Q: The target is a DinB-like domain-containing protein from Bacillales: MNSTDSYKRKAYVKERNDRMNQHKKDILSHYNHSIAFADSLKSVSEDEWRTPIGEGKWTVAEVIGHFVPWDEFVLHQRLPYFFSTEELPKGPDAEETNHRAASKAREDSQEKTIDGFISARTALCKAVGEIPDEKWERTFTIGKTTLSLSQYLKGLKDHDEHHFSQIKNALK

The starting design is a 77-residue minibinder: MESEEIKELKKKYEKLKEAHEKGDKEKFEDIAEDLIADMKTNDGLKKYVLKLNLILIIFEFDGDAPEVLSNIKKILQ

The two are predicted to dock like this:
């Protein structure tokens, strides 16, 4: 290997590592922002808290509440298994899970639902931050799709932002 | 000036939209997978395949993935 080839290889590795580190920083920053956003919802009125995000859709409370079982699923049944030799656990039934979460959000106070979100999201954020940097570009398969941890977490971030936008629009 | 490939994808998009409107979740998933698989063989569209599949994987949490429809609509415009 001549010196030019070695230089180009080292530059490629550094550039890849910089992108990976930035992705991790972006994801962790997002989780901290999502916690602050949820905490800020403690100041909206109960009427606003119980407002549907659209016709025939969940209320703000129910949207926030539905994250809890899914954050717990990611924390306990996705992250630990992505890099193991064990078969990836199937997810819970989405309709049944969401109906239970929505019912709980309707029964619980605004503060209790928000604190539940913050608790689950804090645990998830901690677990994500503890994943070694070198594992963020390792790949795994869900169904027919092969993806990296970095890509999976970006998808979760996009899902969060989708719902946060719905909440912000409902509260205008 | 649309290629025949793009015209066929737009036809599948309309069937995908119809399945969603009917609440036929099994048919919606089947059409979406087929449409995305077709995009995988197109040099201009294959870059969107991972994003669409991630939407399907993650928005299963909601029990519905209408964001797949809006994304495909934008891609095929």

How does it sit?

A: Every structure and binding outcome here is computed rather than measured. Binder helix 3 lies against the target, with Phe61 among the target's Trp70, Phe73, Val74 and Leu156. The binder's Asp62 hydrogen-bonds to target His66, His159 and His163, and its Glu67, on helix 4, to target His162.

Q: Mutations are all in the binder, and the parent is the best design so far. Take Glu60 to Asp with Asp62 to Thr. Glu60 grazes target Ala94, and Asp62 holds those histidines. True or false: predicted binding weakens.

A: True, and greatly. No reliable pose emerges. Threonine probably cannot replace the carboxylate among the histidines, though either mutation could be responsible.

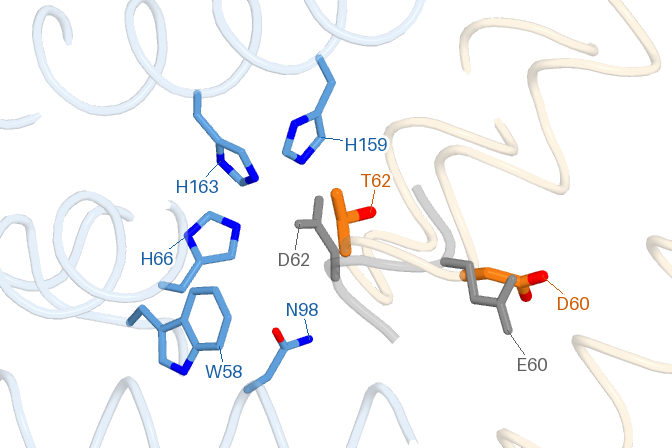
Asp62 to Thr and Glu60 to Asp near target His66, His159 and His163, with old side chains gray, new ones orange and target residues blue. Dashes in these pictures mark polar contacts in a single prediction; the text goes by what most predictions agree on, which may be fewer bonds.

Q: Do Leu54 to Ile and Phe61 to Tyr raise, lower or preserve binding? Leu54 brushes target Leu147, Gln151 and Tyr152, while Phe61 occupies the hydrophobic patch.

A: They lower predicted binding sharply. Ile54 rests on target Leu147 and Gln151, but Tyr61 keeps only its packing with target Trp70. Its hydroxyl may suit that greasy patch poorly.

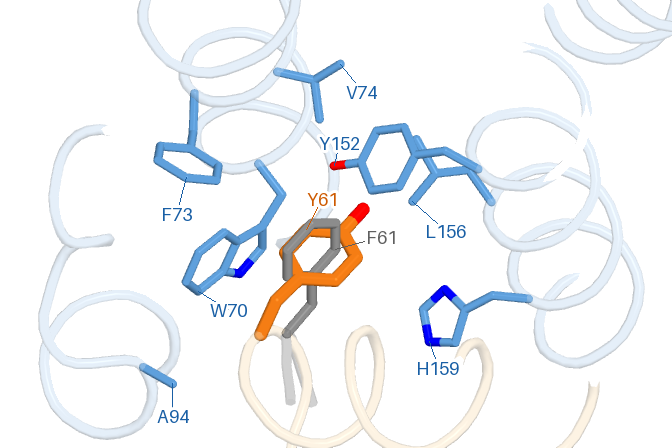
Phe61 to Tyr among target Trp70, Phe73, Val74 and Leu156.

Q: Could Lys12 to Met in helix 1 and Ala65 to Gly in helix 4 boost binding? Neither residue consistently touches the target.

A: Yes, predicted binding improves, and this mutant becomes the parent. Neither new residue makes steady contact, but the binder shifts. Its helix 2 meets target Lys144 through Asp34 and Ala37, and its Ile57 moves onto target Gly155, Leu156 and His159. The contacts don't explain how either mutation causes this.

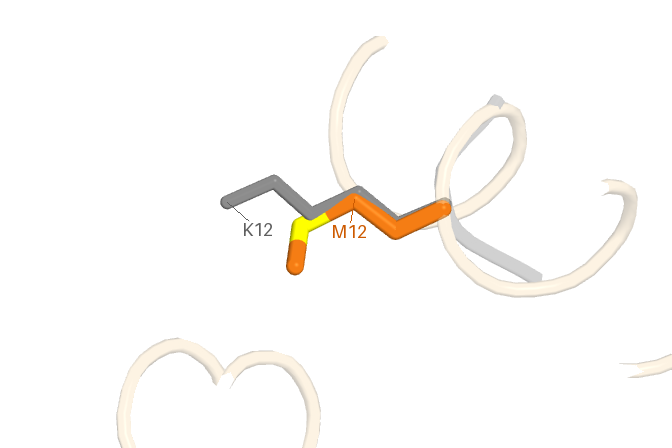
Lys12 to Met, with the old binder laid onto the new pose and no target residue close enough to draw.

Q: Tag Ile57 to Asn with Gly63 to Trp as better, worse or tie. Ile57 has those new neighbors, and Gly63, in a loop, has no lasting contact.

A: Far worse in the prediction, with no dependable pose. Asparagine may forfeit hydrophobic packing, and tryptophan may strain the loop.

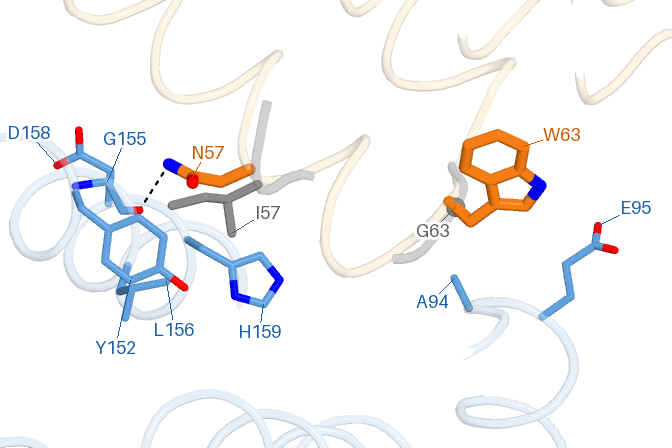
Ile57 to Asn and Gly63 to Trp, with target Ala94, Gly155, Leu156 and His159.

Q: Asp34 forms a salt bridge with target Lys144, and Leu54 leans on target Asp158 and His159. True or false: Asp34 to Glu with Leu54 to Phe weakens binding.

A: True, modelled binding is weaker. Glu34 loses the lysine, while Phe54 also reaches target His162. The larger side chains may unsettle the fit, since binder Leu56 leaves target Thr145.

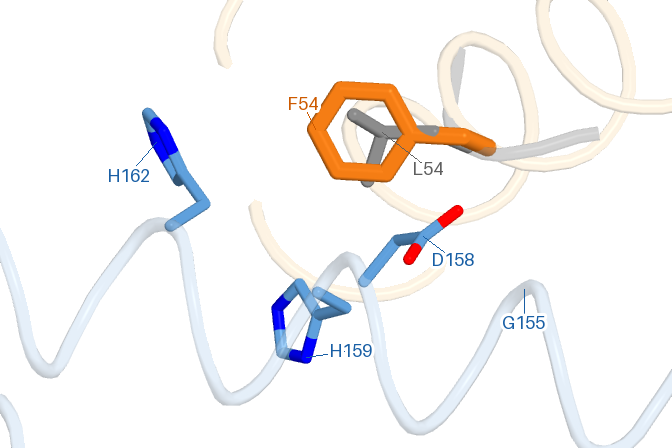
Leu54 to Phe beside target Asp158, His159 and His162.

Q: Does pairing Leu54 to Met with Glu60 to Thr raise, lower or preserve binding? Leu54 sits as before, and the parent's Glu60 pairs with target Arg78.

A: It lowers expected binding greatly. Met54 adds contact with target His162, but neutral Thr60 loses the salt bridge, a plausible cost.

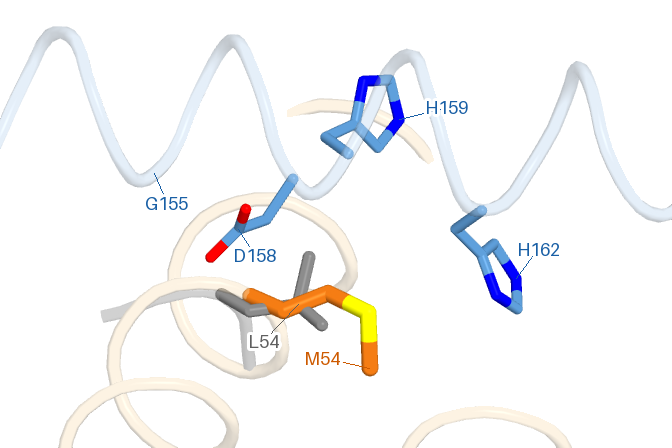
Leu54 to Met beside target Asp158, His159 and His162.

Q: Could Glu33 to Leu with Phe61 to Tyr strengthen binding? Glu33 skims target Lys144, and Phe61 touches the hydrophobic patch and target His159.

A: No, predicted binding falls steeply. Leu33 makes no steady contact. Tyr61 hydrogen-bonds to target Tyr152 but loses target Phe73, Val74 and His159. Both tyrosine mutants fare badly, suggesting an unwelcome hydroxyl, though neither isolates it.

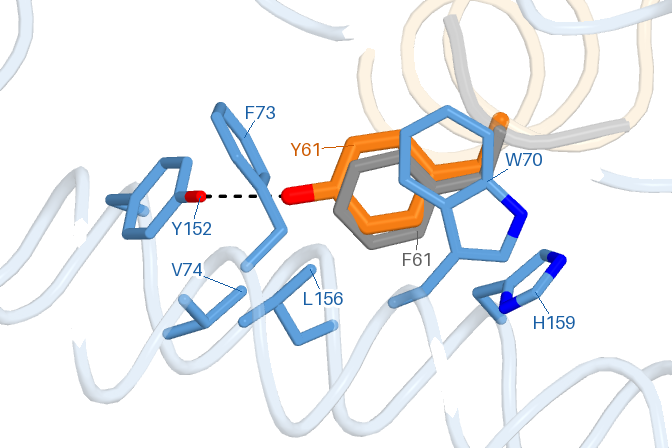
Phe61 to Tyr among target Trp70, Tyr152 and Leu156.

Q: Better, worse or tie for Lys25 to Asn with Glu67 to Asp? Lys25 forms a salt bridge with target Glu95, and Glu67 rests against target His162.

A: Much worse, as computed. Asn25 loses the bridge, and Asp67 trades packing for hydrogen bonds to target His162 and Gln166. Those bonds apparently cannot offset the lost charge pair or shorter reach.

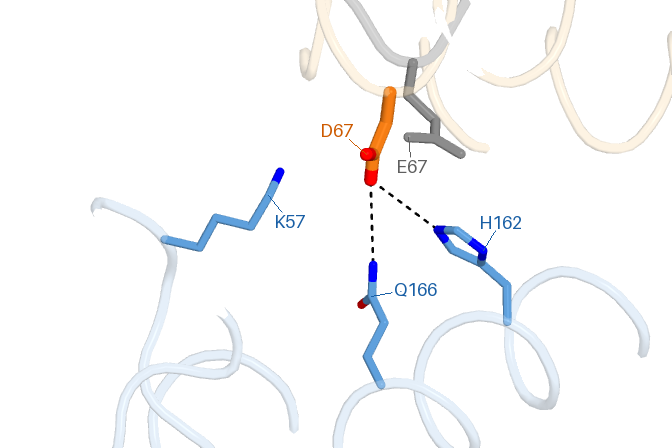
Glu67 to Asp near target Lys57, His162 and Gln166.

Q: Ile57 lies over target Gly155, Leu156 and His159, and Asp62 bonds to the target histidines. True or false: Ile57 to Tyr with Asp62 to Gln weakens binding.

A: True, predicted binding is far weaker, with no credible pose. Tyrosine may be too bulky there, and glutamine lacks aspartate's charge.

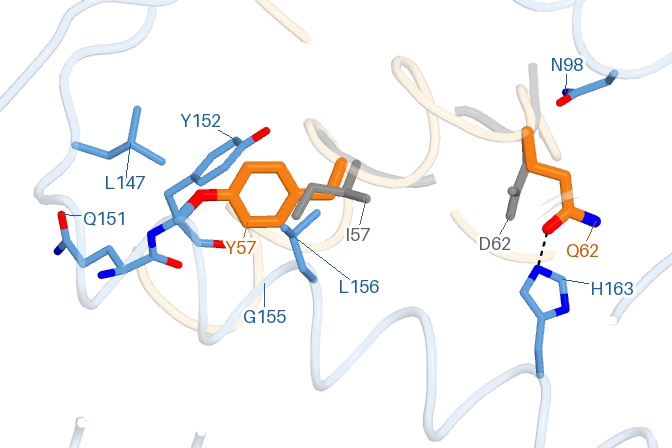
Ile57 to Tyr and Asp62 to Gln, with target Tyr152, Gly155, Leu156 and His163.

Q: Indicate whether Val49 to Thr with Phe61 to Met raises, lowers or preserves binding. Val49 grazes target Gln151, and Phe61 fills the patch around target Trp70.

A: It raises predicted binding, giving a new parent. Thr49 still just grazes its neighbor. Met61 keeps the backbone hydrogen bonds to target Trp70 and Asn98 and nestles against target Trp70 and Leu156. A flexible nonpolar chain may settle more easily, but its reduced packing doesn't explain the gain, and Thr49 may contribute.

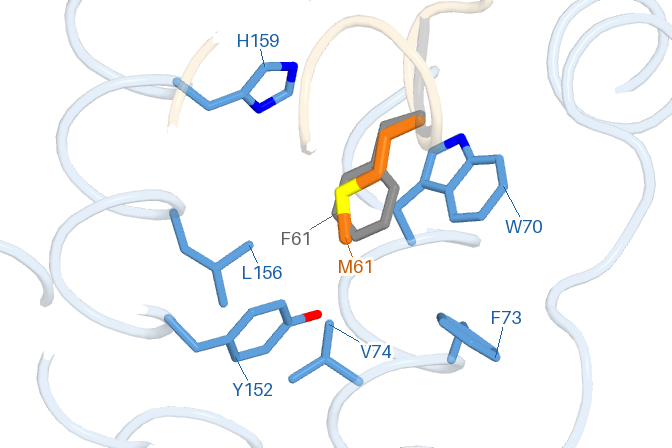
Phe61 to Met among target Trp70, Phe73, Val74 and Leu156.

Q: Could Leu50 to His with Met61 to Leu boost binding? Leu50 hardly reaches target Lys154, and Met61 sits as just described.

A: No, binding is expected to stay about level, so the parent stays. His50 remains peripheral. Leu61 keeps the backbone bonds and touches target Trp70 and His159, suggesting that another nonpolar chain can serve.

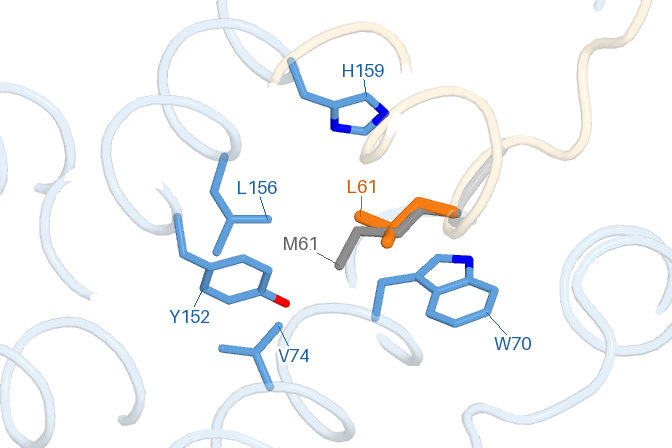
Met61 to Leu near target Trp70, Leu156 and His159.

Q: How would you tag Leu54 to Ile with Ile57 to Glu? Leu54 contacts target Asp158 and His159, and Ile57 covers target Tyr152, Gly155, Leu156 and His159.

A: Far worse, by prediction. Ile54 retains only target Asp158, and Glu57 only target Gly155. A charge probably suits this largely nonpolar site poorly.

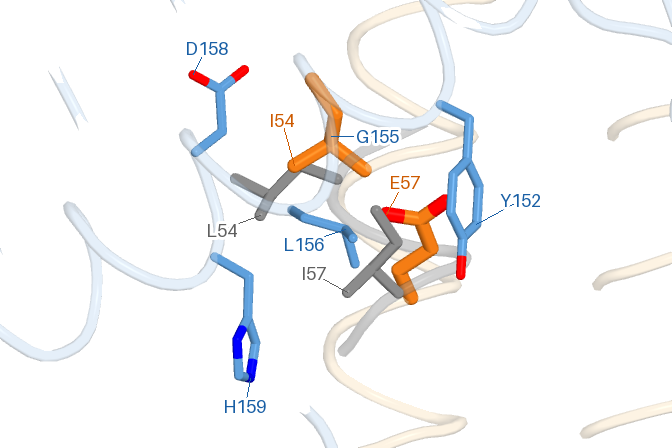
Leu54 to Ile and Ile57 to Glu, with target Gly155, Leu156, Asp158 and His159.

Q: Ile57 covers that same site, and Ile58 touches target His162. True or false: Ile57 to Asn with Ile58 to Tyr weakens binding.

A: True, modelled binding drops greatly, and the pose is uncertain. This again suggests that position 57 needs compact hydrophobic packing, although Tyr58 may also crowd the interface.

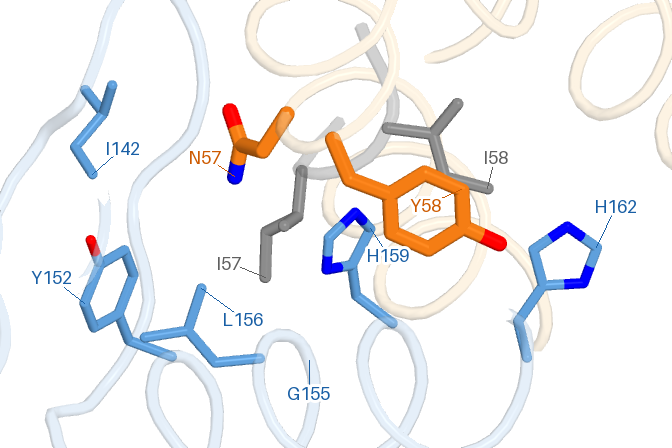
Ile57 to Asn and Ile58 to Tyr, with target Tyr152, Leu156 and His162.

Q: Do Gly63 to Met and Glu67 to His raise, lower or preserve binding? Gly63 now brushes target Ala94 and Asn98, and Glu67 meets target His162.

A: They lower computed binding severely, leaving no trustworthy pose. The loop may need glycine's flexibility, or histidine may replace glutamate poorly.

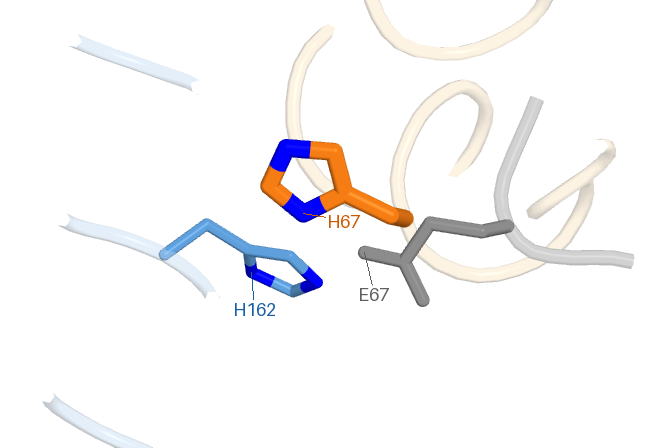
Glu67 to His beside target His162.

Q: Could Asn53 to Tyr with Glu60 to Phe improve binding? Asn53 skims target Leu147 and Gln151, and Glu60 pairs with target Arg78.

A: No, a large loss is predicted. Tyr53 gains packing against target Leu147 and Gly155, but Phe60 gives up the salt bridge. As with Thr60, that missing charge may matter.

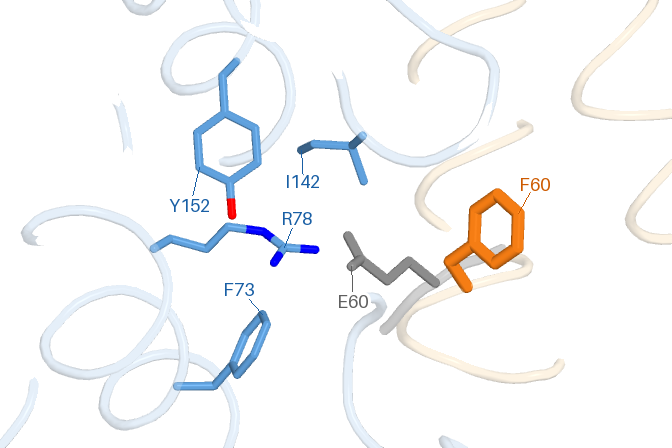
Glu60 to Phe near target Phe73, Arg78 and Tyr152.

Q: Tag Leu50 to Phe with Glu67 to Asp. Leu50 lightly touches target Lys154, and Glu67 lies against target His162.

A: Far worse in the prediction, even though Phe50 leans on target Lys154 and Asp67 bonds to target Lys57 and His162. The contacts don't explain it, but both Asp67 mutants fare badly, casting suspicion on the shorter acid.

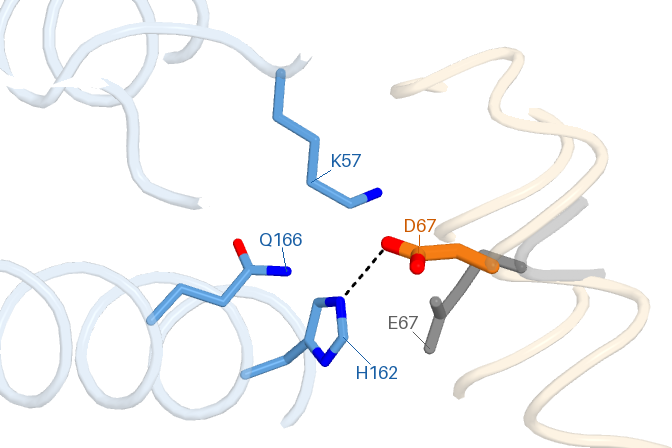
Glu67 to Asp with target Lys57, His162 and Gln166.

Q: Asp34 pairs with target Lys144, and Leu50 brushes target Lys154. True or false: Asp34 to Trp with Leu50 to Gln weakens binding.

A: False; predicted binding barely shifts, and the parent stays. Trp34 lies against target Lys144 without the salt bridge, while Gln50 touches target Lys154 and hydrogen-bonds to the backbone of target Gln151. The bridge may be dispensable, or these contacts may compensate.

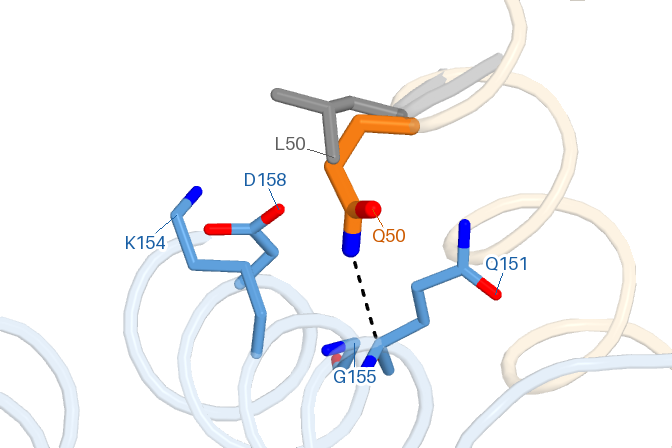
Leu50 to Gln near target Gln151 and Lys154.

Q: Which design is best overall?

A: The one carrying Lys12 to Met, Val49 to Thr, Phe61 to Met and Ala65 to Gly. It has a confidently modelled interface and is predicted to bind far better than the start: MESEEIKELKKMYEKLKEAHEKGDKEKFEDIAEDLIADMKTNDGLKKYTLKLNLILIIFEMDGDGPEVLSNIKKILQ

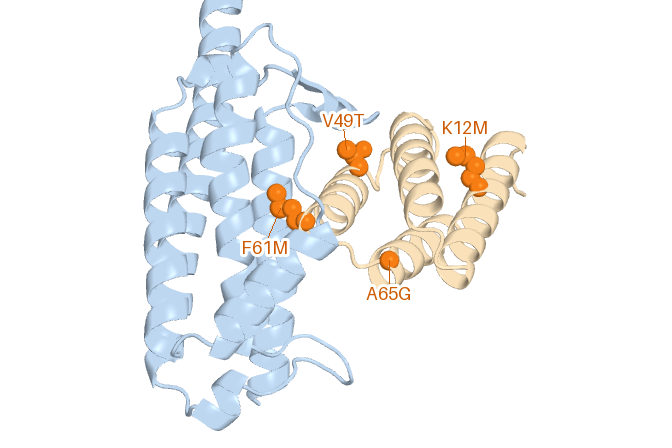
The whole final complex, with the target pale blue, the binder pale orange and side chains that differ from the start as orange spheres.

Q: What does this target want from a binder?

A: The mutations come in pairs, so individual preferences are inferences. On binder helix 3, the predictions favor leucine at 54, a compact hydrophobic isoleucine at 57, methionine or leucine at 61 against target Trp70, and aspartate at 62 for the target histidines. Around that core, they favor binder Glu60 opposite target Arg78, binder Lys25 opposite target Asp93 and Glu95, and binder Glu67 against target His162. The favored pose also sets helix 2 beside target Lys144 and Thr145, and binder positions 34 and 50 tolerate some variety.

The predictions argue against polar or bulky residues at binder position 57, tyrosine at 61, removing the acids at 60 or 62, shortening Glu67 and enlarging Gly63.